Target, the alkanesulfonates ABC transporter ATP-binding protein from Marinobacterium: MLELRLESKSFSRPVLGPLELRIEPGQRLALVGPSGCGKTTLLNIVAGLDTDFRGERIQTRESLCIAYMFQEPRLLPWRTVAQNLQLVGVATDEIEARLEEVGLDGIAALYPRQLSLGMARRVALARALAIKPDLLLLDEPLVSLDPETALKMRQLVKSLLDQRPWISLLLVSHDPEDARQLADECIYLTDQKVGVLLPSEEKTASAG

Starting nanobody, numbered sequentially along its chain: EVQLVESGGGLVQAGGSLRLSCVASGITIEGDAMAWYRQPPGNERDWVATIYDDRTFYADSVKGRFTVSRDNAKNTLYLQMNSLEPEDTATYYCWDTDRNIWGQGTLVTVSS

Modelled complex:
Amino acid sequence: MLELRLESKSFSRPVLGPLELRIEPGQRLALVGPSGCGKTTLLNIVAGLDTDFRGERIQTRESLCIAYMFQEPRLLPWRTVAQNLQLVGVATDEIEARLEEVGLDGIAALYPRQLSLGMARRVALARALAIKPDLLLLDEPLVSLDPETALKMRQLVKSLLDQRPWISLLLVSHDPEDARQLADECIYLTDQKVGVLLPSEEKTASAG
Amino acid sequence: EVQLVESGGGLVQAGGSLRLSCVASGITIEGDAMAWYRQPPGNERDWVATIYDDRTFYADSVKGRFTVSRDNAKNTLYLQMNSLEPEDTATYYCWDTDRNIWGQGTLVTVSS
């Protein structure tokens, strides 16, 4: 569905070097690497948000719907939870079903400032799924959550995606357990000055 | 009352065809992402096909044999099943993914 043939990406200095990434329909990929290795930059290029790079971004169909859940929930702070969902087309009579699906109840009238980080991410996940994406991008969806909250959120993400096998996933995470639980394949970015993909034999090491 | 009602199941010989219907009442399915699932005897539910807008998606096991469609004027979701095989034997369910509403299912039995 999407192929990226990246030659280079630079801001003030090089960030990403030569790499090739292919996402097939229903495929679940995890992108793993240390902080600062270009993971979010690569997500922005995949999302079509950053077009200033050398290489090609190729879609196999003209309409590719991408939902991007950023590391920080980007809920509109002056809008209620319900209004944040309505912005992406959720009908009023669908709001509670959408919230219940992400394990939230009775919060439709709250504002983002009244939510814990975990609650805000669940709302952002509900909003992302409500877009009806072909490709879901998750940027560090579990970071900065306590271990118990992170476990529950990971289980929720897995359950929602298992019910929707037609949705492709590209997950960015620093935690190998996220990749193991949520993805079918793991792609590693190096921790050098310029991010490149590690050789494929390392990603195929069957740790079981 | 809000409900989805599947129909069109039955007994069919291998190689045959069936068309399943899922009629919605109490809601309008236009604009919703609608899916078909199936539960083979003694197994978990497996995804079959999804439709939203003009986009359709199929599990590998049914690609080229099954076609999902809908008629918004009749508020009905369809699954055309061709070249049926014994492993297609299951109870088939429709699911409105936007509203999280499931139908009660219709049984399809494919005999060899």

All structures and binding effects here are computed predictions, untested by experiment.

## Design 1

Problem: Binder Gly31 grazes target Lys132, Asp32 lies near like-charged Glu94, Ala35 contacts Trp166, and Arg55 salt-bridges Asp134. Does Gly31→Ala + Asp32→Gly + Ala35→Ser + Arg55→Phe improve complementarity with the target?

Solution: No, predicted binding worsens greatly. No reliable pose emerges. Losing the salt bridge may contribute, but the four effects cannot be separated.

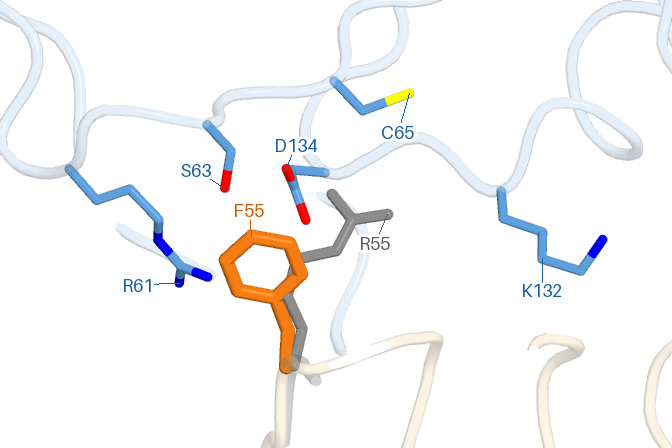
Arg55→Phe overlaid on the earlier pose, with the old side chain gray, the new orange, and target residues including Arg61, Lys132 and Asp134 blue. These views use one predicted model apiece and draw its polar contacts as dashes; the discussion ignores those that don't recur across predictions.

## Design 2

Problem: In CDR2, Tyr52 rests against target Lys132 and hydrogen-bonds to Asp134 and the backbone of Lys132 and Pro133. Is there any binding benefit from Tyr52→Phe?

Solution: No benefit and no harm are predicted. Phenylalanine loses the hydrogen bonds but stays against Lys132, suggesting that the hydroxyl is dispensable.

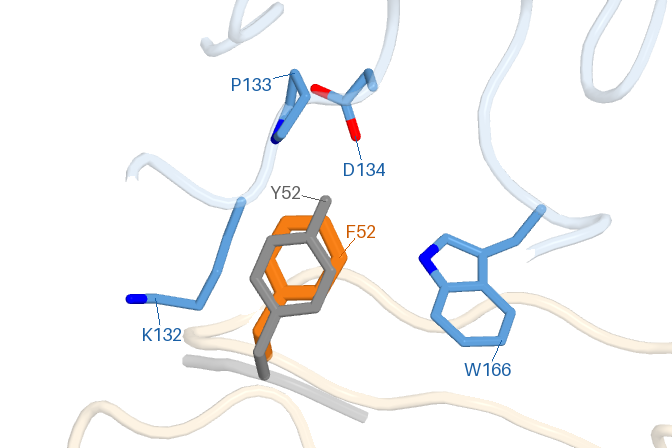
Tyr52→Phe beside target Lys132, Pro133 and Asp134.

## Design 3

Problem: In CDR3, Asp98 salt-bridges target Arg98 and Lys132 but sits near acidic Glu94. State whether Asp98→Asn is favourable or unfavourable for binding.

Solution: Neither; it looks neutral in the model. The amide hydrogen-bonds to target Glu94 and Arg98, while binder Asp53 pairs with Lys132. These gains and reduced repulsion may offset the lost salt bridges.

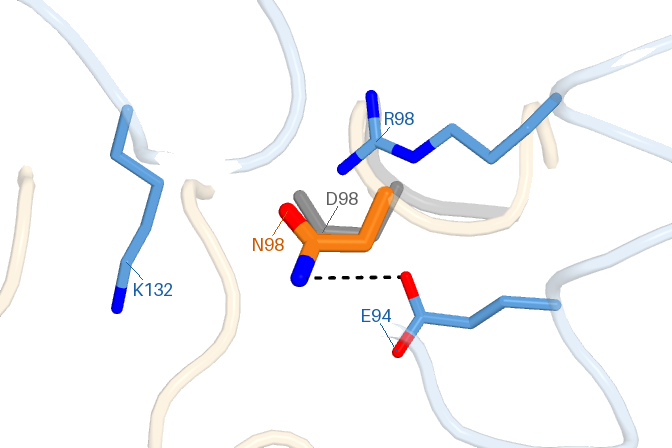
Asp98→Asn beside target Glu94, Arg98 and Lys132.

## Design 4

Problem: Binder Ala33, Thr50, Arg55 and Trp95 contact target Lys132, Trp166, Asp134 and Gln163, respectively. Does Ala33→Trp + Thr50→Leu + Arg55→Leu + Trp95→Lys improve the fit?

Solution: No, predicted binding is far worse. The nanobody cannot be placed with confidence. Crowding at position 33 or a lost charge pair at 55 could contribute.

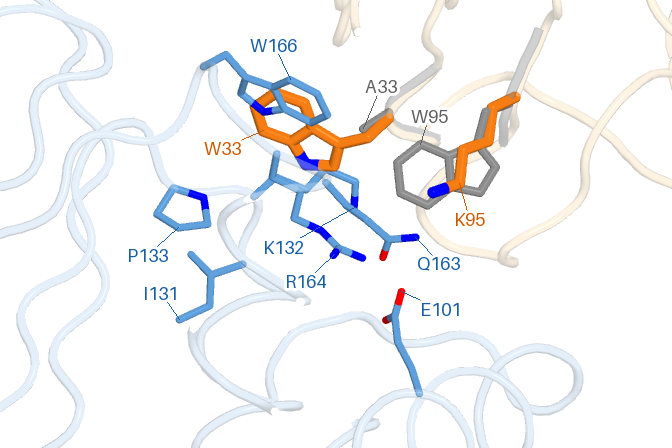
Ala33→Trp + Trp95→Lys overlaid on the earlier pose, near target Lys132, Gln163 and Trp166.

## Design 5

Problem: Binder Tyr52 lies against target Lys132 and hydrogen-bonds to Asp134. Does binding gain anything from Tyr52→Glu?

Solution: Nothing; it is a severe predicted liability. The pose becomes uncertain. Since phenylalanine is tolerated, the likely cause is losing the ring or bringing negative charge near Asp134.

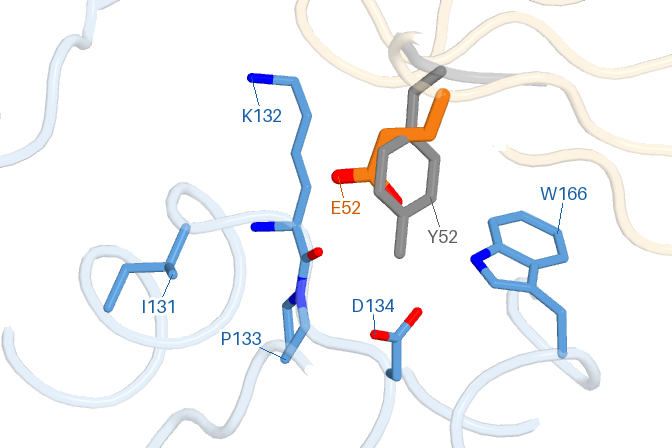
Tyr52→Glu overlaid on the earlier pose, near target Lys132, Asp134 and Trp166.

## Design 6

Problem: Phe57 in CDR2 leans on target Trp166. State whether Phe57→Val is favourable or unfavourable.

Solution: Strongly unfavourable, by prediction. No dependable pose is found; valine is probably too short to replace the aromatic contact.

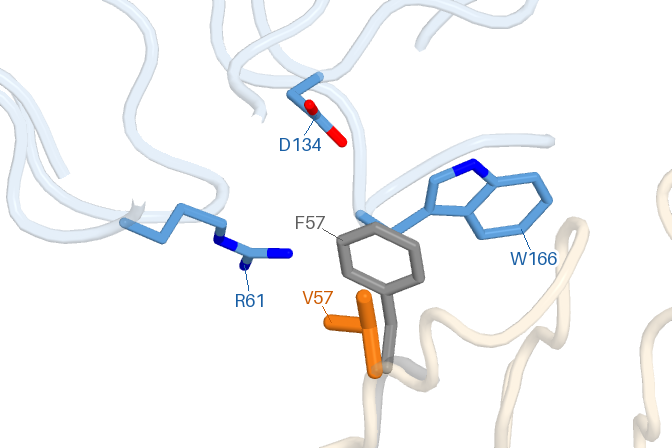
Phe57→Val overlaid on the earlier pose, near target Arg61, Asp134 and Trp166.

## Design 7

Problem: Arg55 in CDR2 lies against target Asp134 in a salt bridge. Does Arg55→Gln improve complementarity?

Solution: No, modelled binding falls sharply. The complex has no clear arrangement. Glutamine is shorter and uncharged, so arginine's reach and charge probably matter.

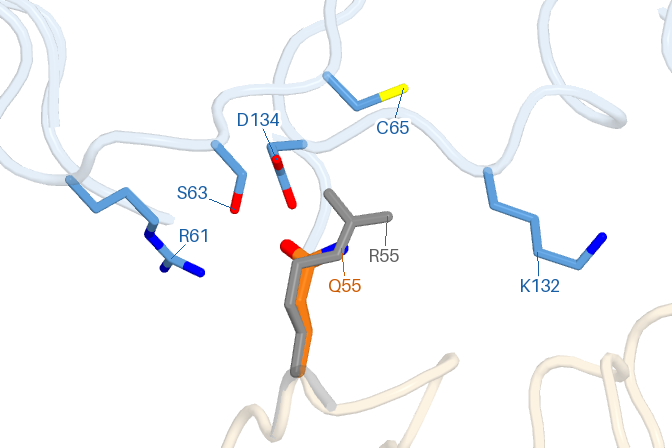
Arg55→Gln overlaid on the earlier pose, near target Arg61, Lys132 and Asp134.

## Design 8

Problem: Binder Asp98 pairs with target Arg98 and Lys132, close to Glu94. Is there any benefit from Asp98→Glu?

Solution: None; it is a predicted liability. Glutamate keeps the Arg98 bridge and remains near Glu94, but touches Lys132 without bridging it, and binder Ala33 loses contact with that lysine. The longer acid seems to retain the repulsion while fitting less well.

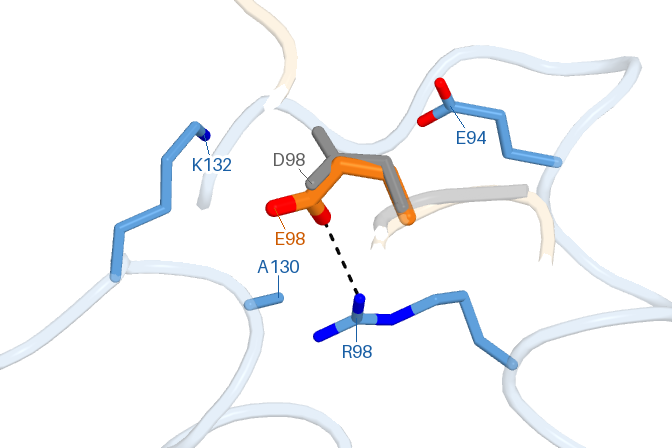
Asp98→Glu beside target Glu94, Arg98 and Lys132.

## Design 9

Problem: Binder Phe57 contacts target Trp166. Is Phe57→Tyr favourable or unfavourable?

Solution: Favourable in the prediction, and this succeeds the starting nanobody as the best design so far. The ring stays on Trp166 while tyrosine hydrogen-bonds to target Arg61 and Asp134. Binder Tyr52 also engages Trp166. The gain probably comes from adding polar contacts while preserving aromatic packing.

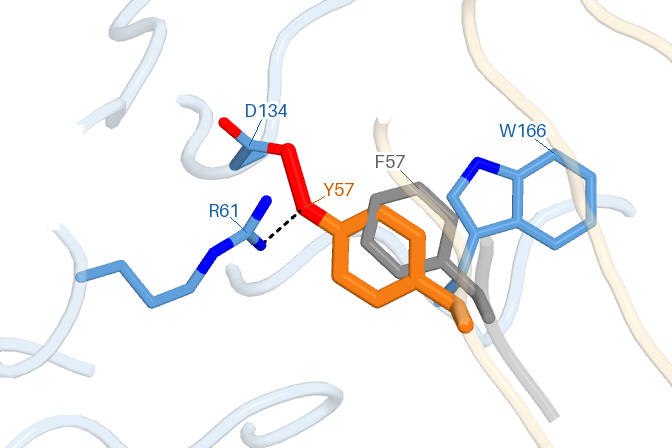
Phe57→Tyr beside target Arg61, Asp134 and Trp166.

## Design 10

Problem: Binder Asp32 lies near target Glu94, and Tyr52 contacts Lys132, Pro133 and Trp166. Binder Arg55 bridges to Asp134, and Arg99 to Asp93 and Glu94. Does Asp32→Gln + Tyr52→Glu + Arg55→Lys + Arg99→His improve the fit?

Solution: No, predicted binding is much worse. There is no trustworthy pose. Tyr52→Glu, already damaging alone, may be sufficient cause, so lysine at 55 cannot be judged.

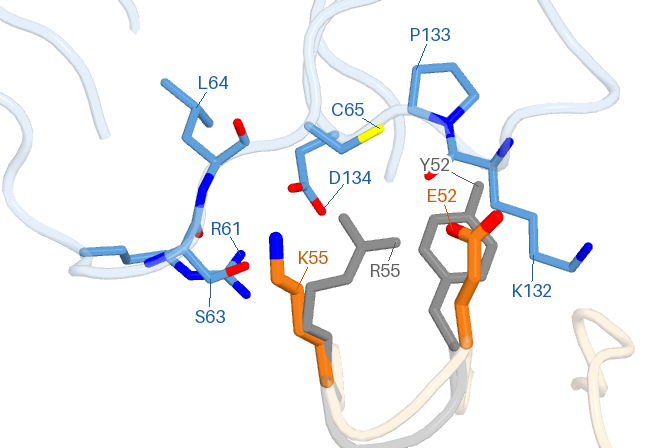
Tyr52→Glu + Arg55→Lys overlaid on the earlier pose, near target Arg61, Lys132 and Asp134.

## Design 11

Problem: Asp32 in CDR1 sits near like-charged target Glu94. Is there any benefit from Asp32→Glu?

Solution: Neither benefit nor harm is expected, and it is not kept. Glutamate also lies near Glu94, presumably leaving the repulsion unchanged.

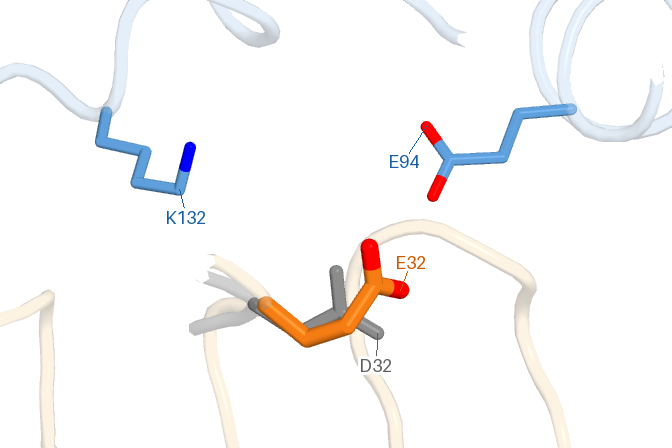
Asp32→Glu beside target Glu94 and Lys132.

## Design 12

Problem: Arg99 in CDR3 salt-bridges target Asp93 and Glu94. State whether Arg99→His is favourable or unfavourable.

Solution: Neither; the predicted effect is neutral, and arginine stays. Histidine hydrogen-bonds to Asp93 and rests against Glu94, suggesting that these salt bridges are replaceable.

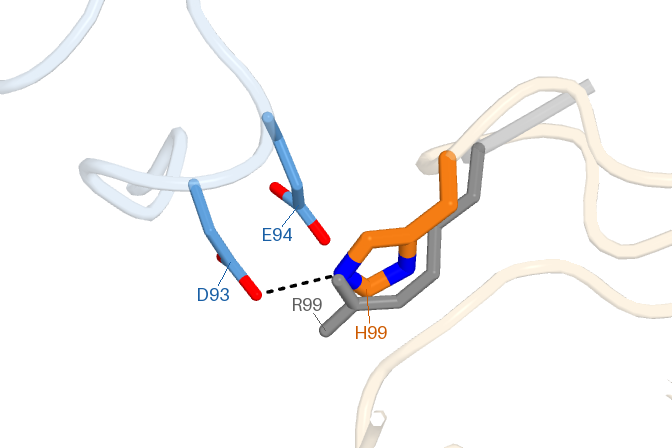
Arg99→His beside target Asp93 and Glu94.

## Design 13

Problem: Binder Tyr52 sits against target Lys132 and Trp166, hydrogen-bonding to Trp166 and the Pro133 backbone. Does Tyr52→Asp improve complementarity?

Solution: No, computed binding drops steeply. No reliable pose remains. As with glutamate, an acid apparently cannot stand in for the ring.

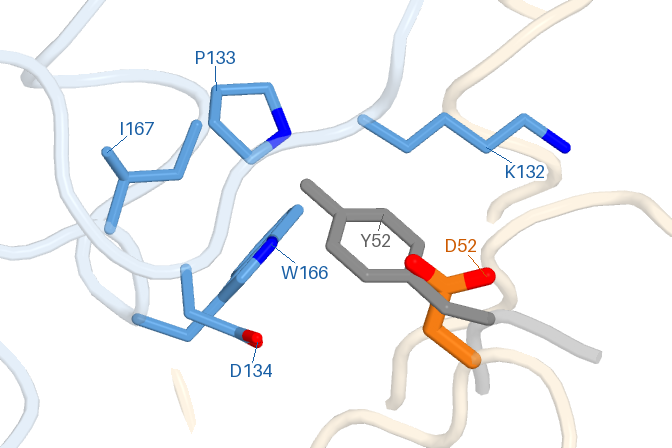
Tyr52→Asp beside target Lys132, Asp134 and Trp166.

## Design 14

Problem: In CDR1, Glu30 has no stable target contact, the Gly31 backbone hydrogen-bonds to target Lys132, and Asp32 lies near Glu94. Binder Asp98 bridges target Arg98 and Lys132. Is there any benefit from Glu30→Leu + Gly31→Ser + Asp32→Glu + Asp98→Asn?

Solution: Yes, a predicted benefit, and all four join Tyr57 in the best design so far. Leu30 makes no lasting contact, and Ser31 only brushes target Glu94. Binder Glu32 and Asp53 salt-bridge Lys132, while Asn98 hydrogen-bonds to Glu94 and, through backbone, to target Arg98. The replacements at 32 and 98 each look neutral alone, so they may cooperate, one taking up Lys132 as the other releases it. No single replacement can be credited.

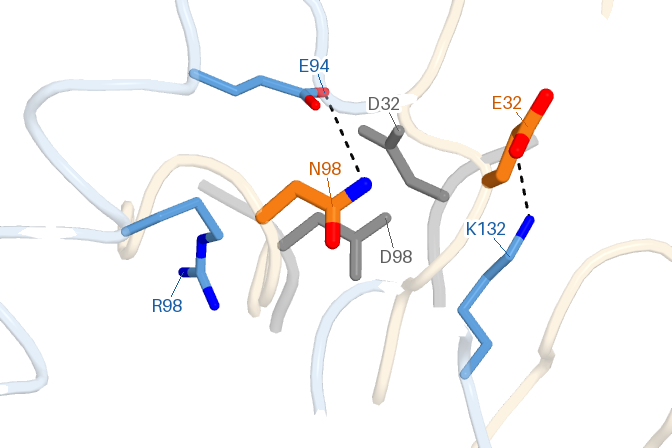
Asp32→Glu + Asp98→Asn beside target Glu94, Arg98 and Lys132.

## Design 15

Problem: Thr97 in CDR3 makes a backbone hydrogen bond to target Arg98. Is Thr97→Asp favourable or unfavourable?

Solution: Favourable, as modelled, and it becomes the best design so far. Aspartate salt-bridges target Arg98 and Arg164, and binder Asn98 gains a hydrogen bond to target Arg98. Attraction to the arginines probably outweighs repulsion from nearby target Glu101.

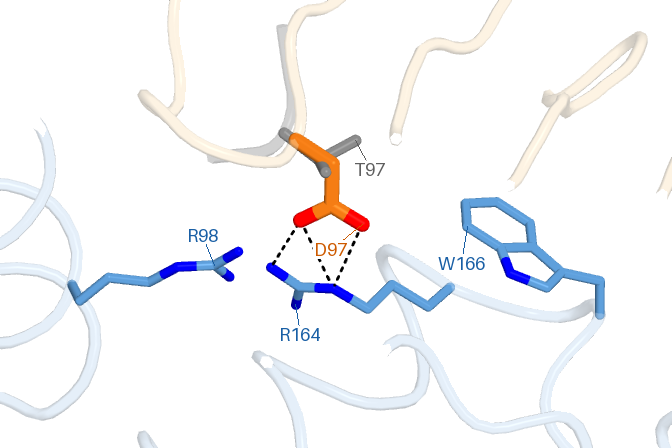
Thr97→Asp beside target Arg98, Arg164 and Trp166.

## Design 16

Problem: Binder Thr50 and Tyr57 contact target Trp166, with Tyr57 also hydrogen-bonding to Asp134. Binder Asp53 grazes Lys132, and Arg99 bridges Asp93 and Glu94. Does Thr50→Met + Asp53→Gln + Tyr57→Leu + Arg99→Asn improve complementarity?

Solution: No, predicted binding worsens greatly. Met50 and Leu57 still touch Trp166, but binder Tyr52 loses it, and the bond from position 57 to Asp134 disappears. Gln53 and Asn99 make little contact. A weaker hold around Trp166 is a plausible cause, though no replacement is isolated.

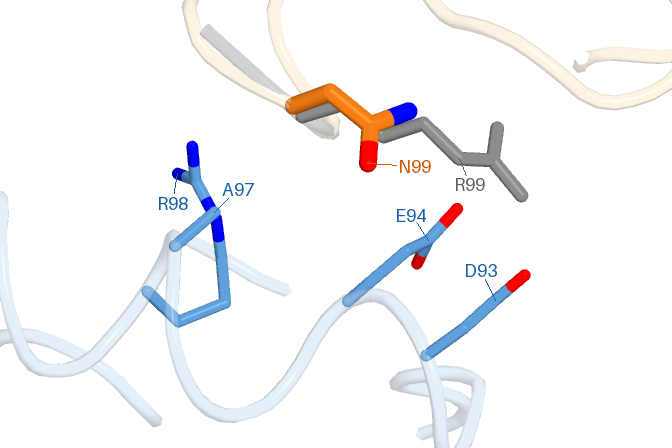
Arg99→Asn beside target Asp93, Glu94, Ala97 and Arg98.

## What the predictions favour

Design 15 is the best overall, with far better predicted binding than the start. It carries Glu30→Leu + Gly31→Ser + Asp32→Glu + Phe57→Tyr + Thr97→Asp + Asp98→Asn.

Its sequence: EVQLVESGGGLVQAGGSLRLSCVASGITILSEAMAWYRQPPGNERDWVATIYDDRTYYADSVKGRFTVSRDNAKNTLYLQMNSLEPEDTATYYCWDDNRNIWGQGTLVTVSS

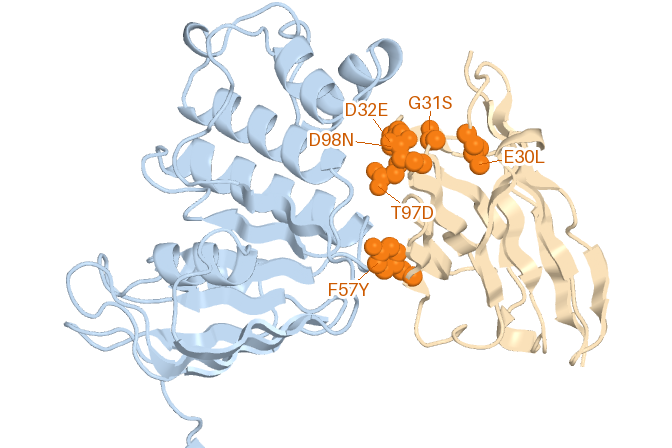
The final complex, with the target pale blue, the binder pale orange and the replaced side chains as orange spheres.

The predictions favour an aromatic CDR2 around target Lys132, Asp134 and Trp166: tyrosine or phenylalanine at binder position 52, tyrosine at 57, and arginine at 55 to pair with Asp134. Binder Trp47 adds packing against Pro165 and Trp166, while Tyr37 and Trp95 meet Gln163, though none of these three is tested alone.

In CDR3, they favour aspartate at 97, facing target Arg98 and Arg164. Asparagine suits binder position 98 alongside the CDR1 replacements that bring Glu32 to Lys132, and position 99 accepts arginine or histidine.

They argue against acids at 52, trading the ring at 57 for a smaller aliphatic side chain, giving up arginine at 55, and lengthening the acid at 98.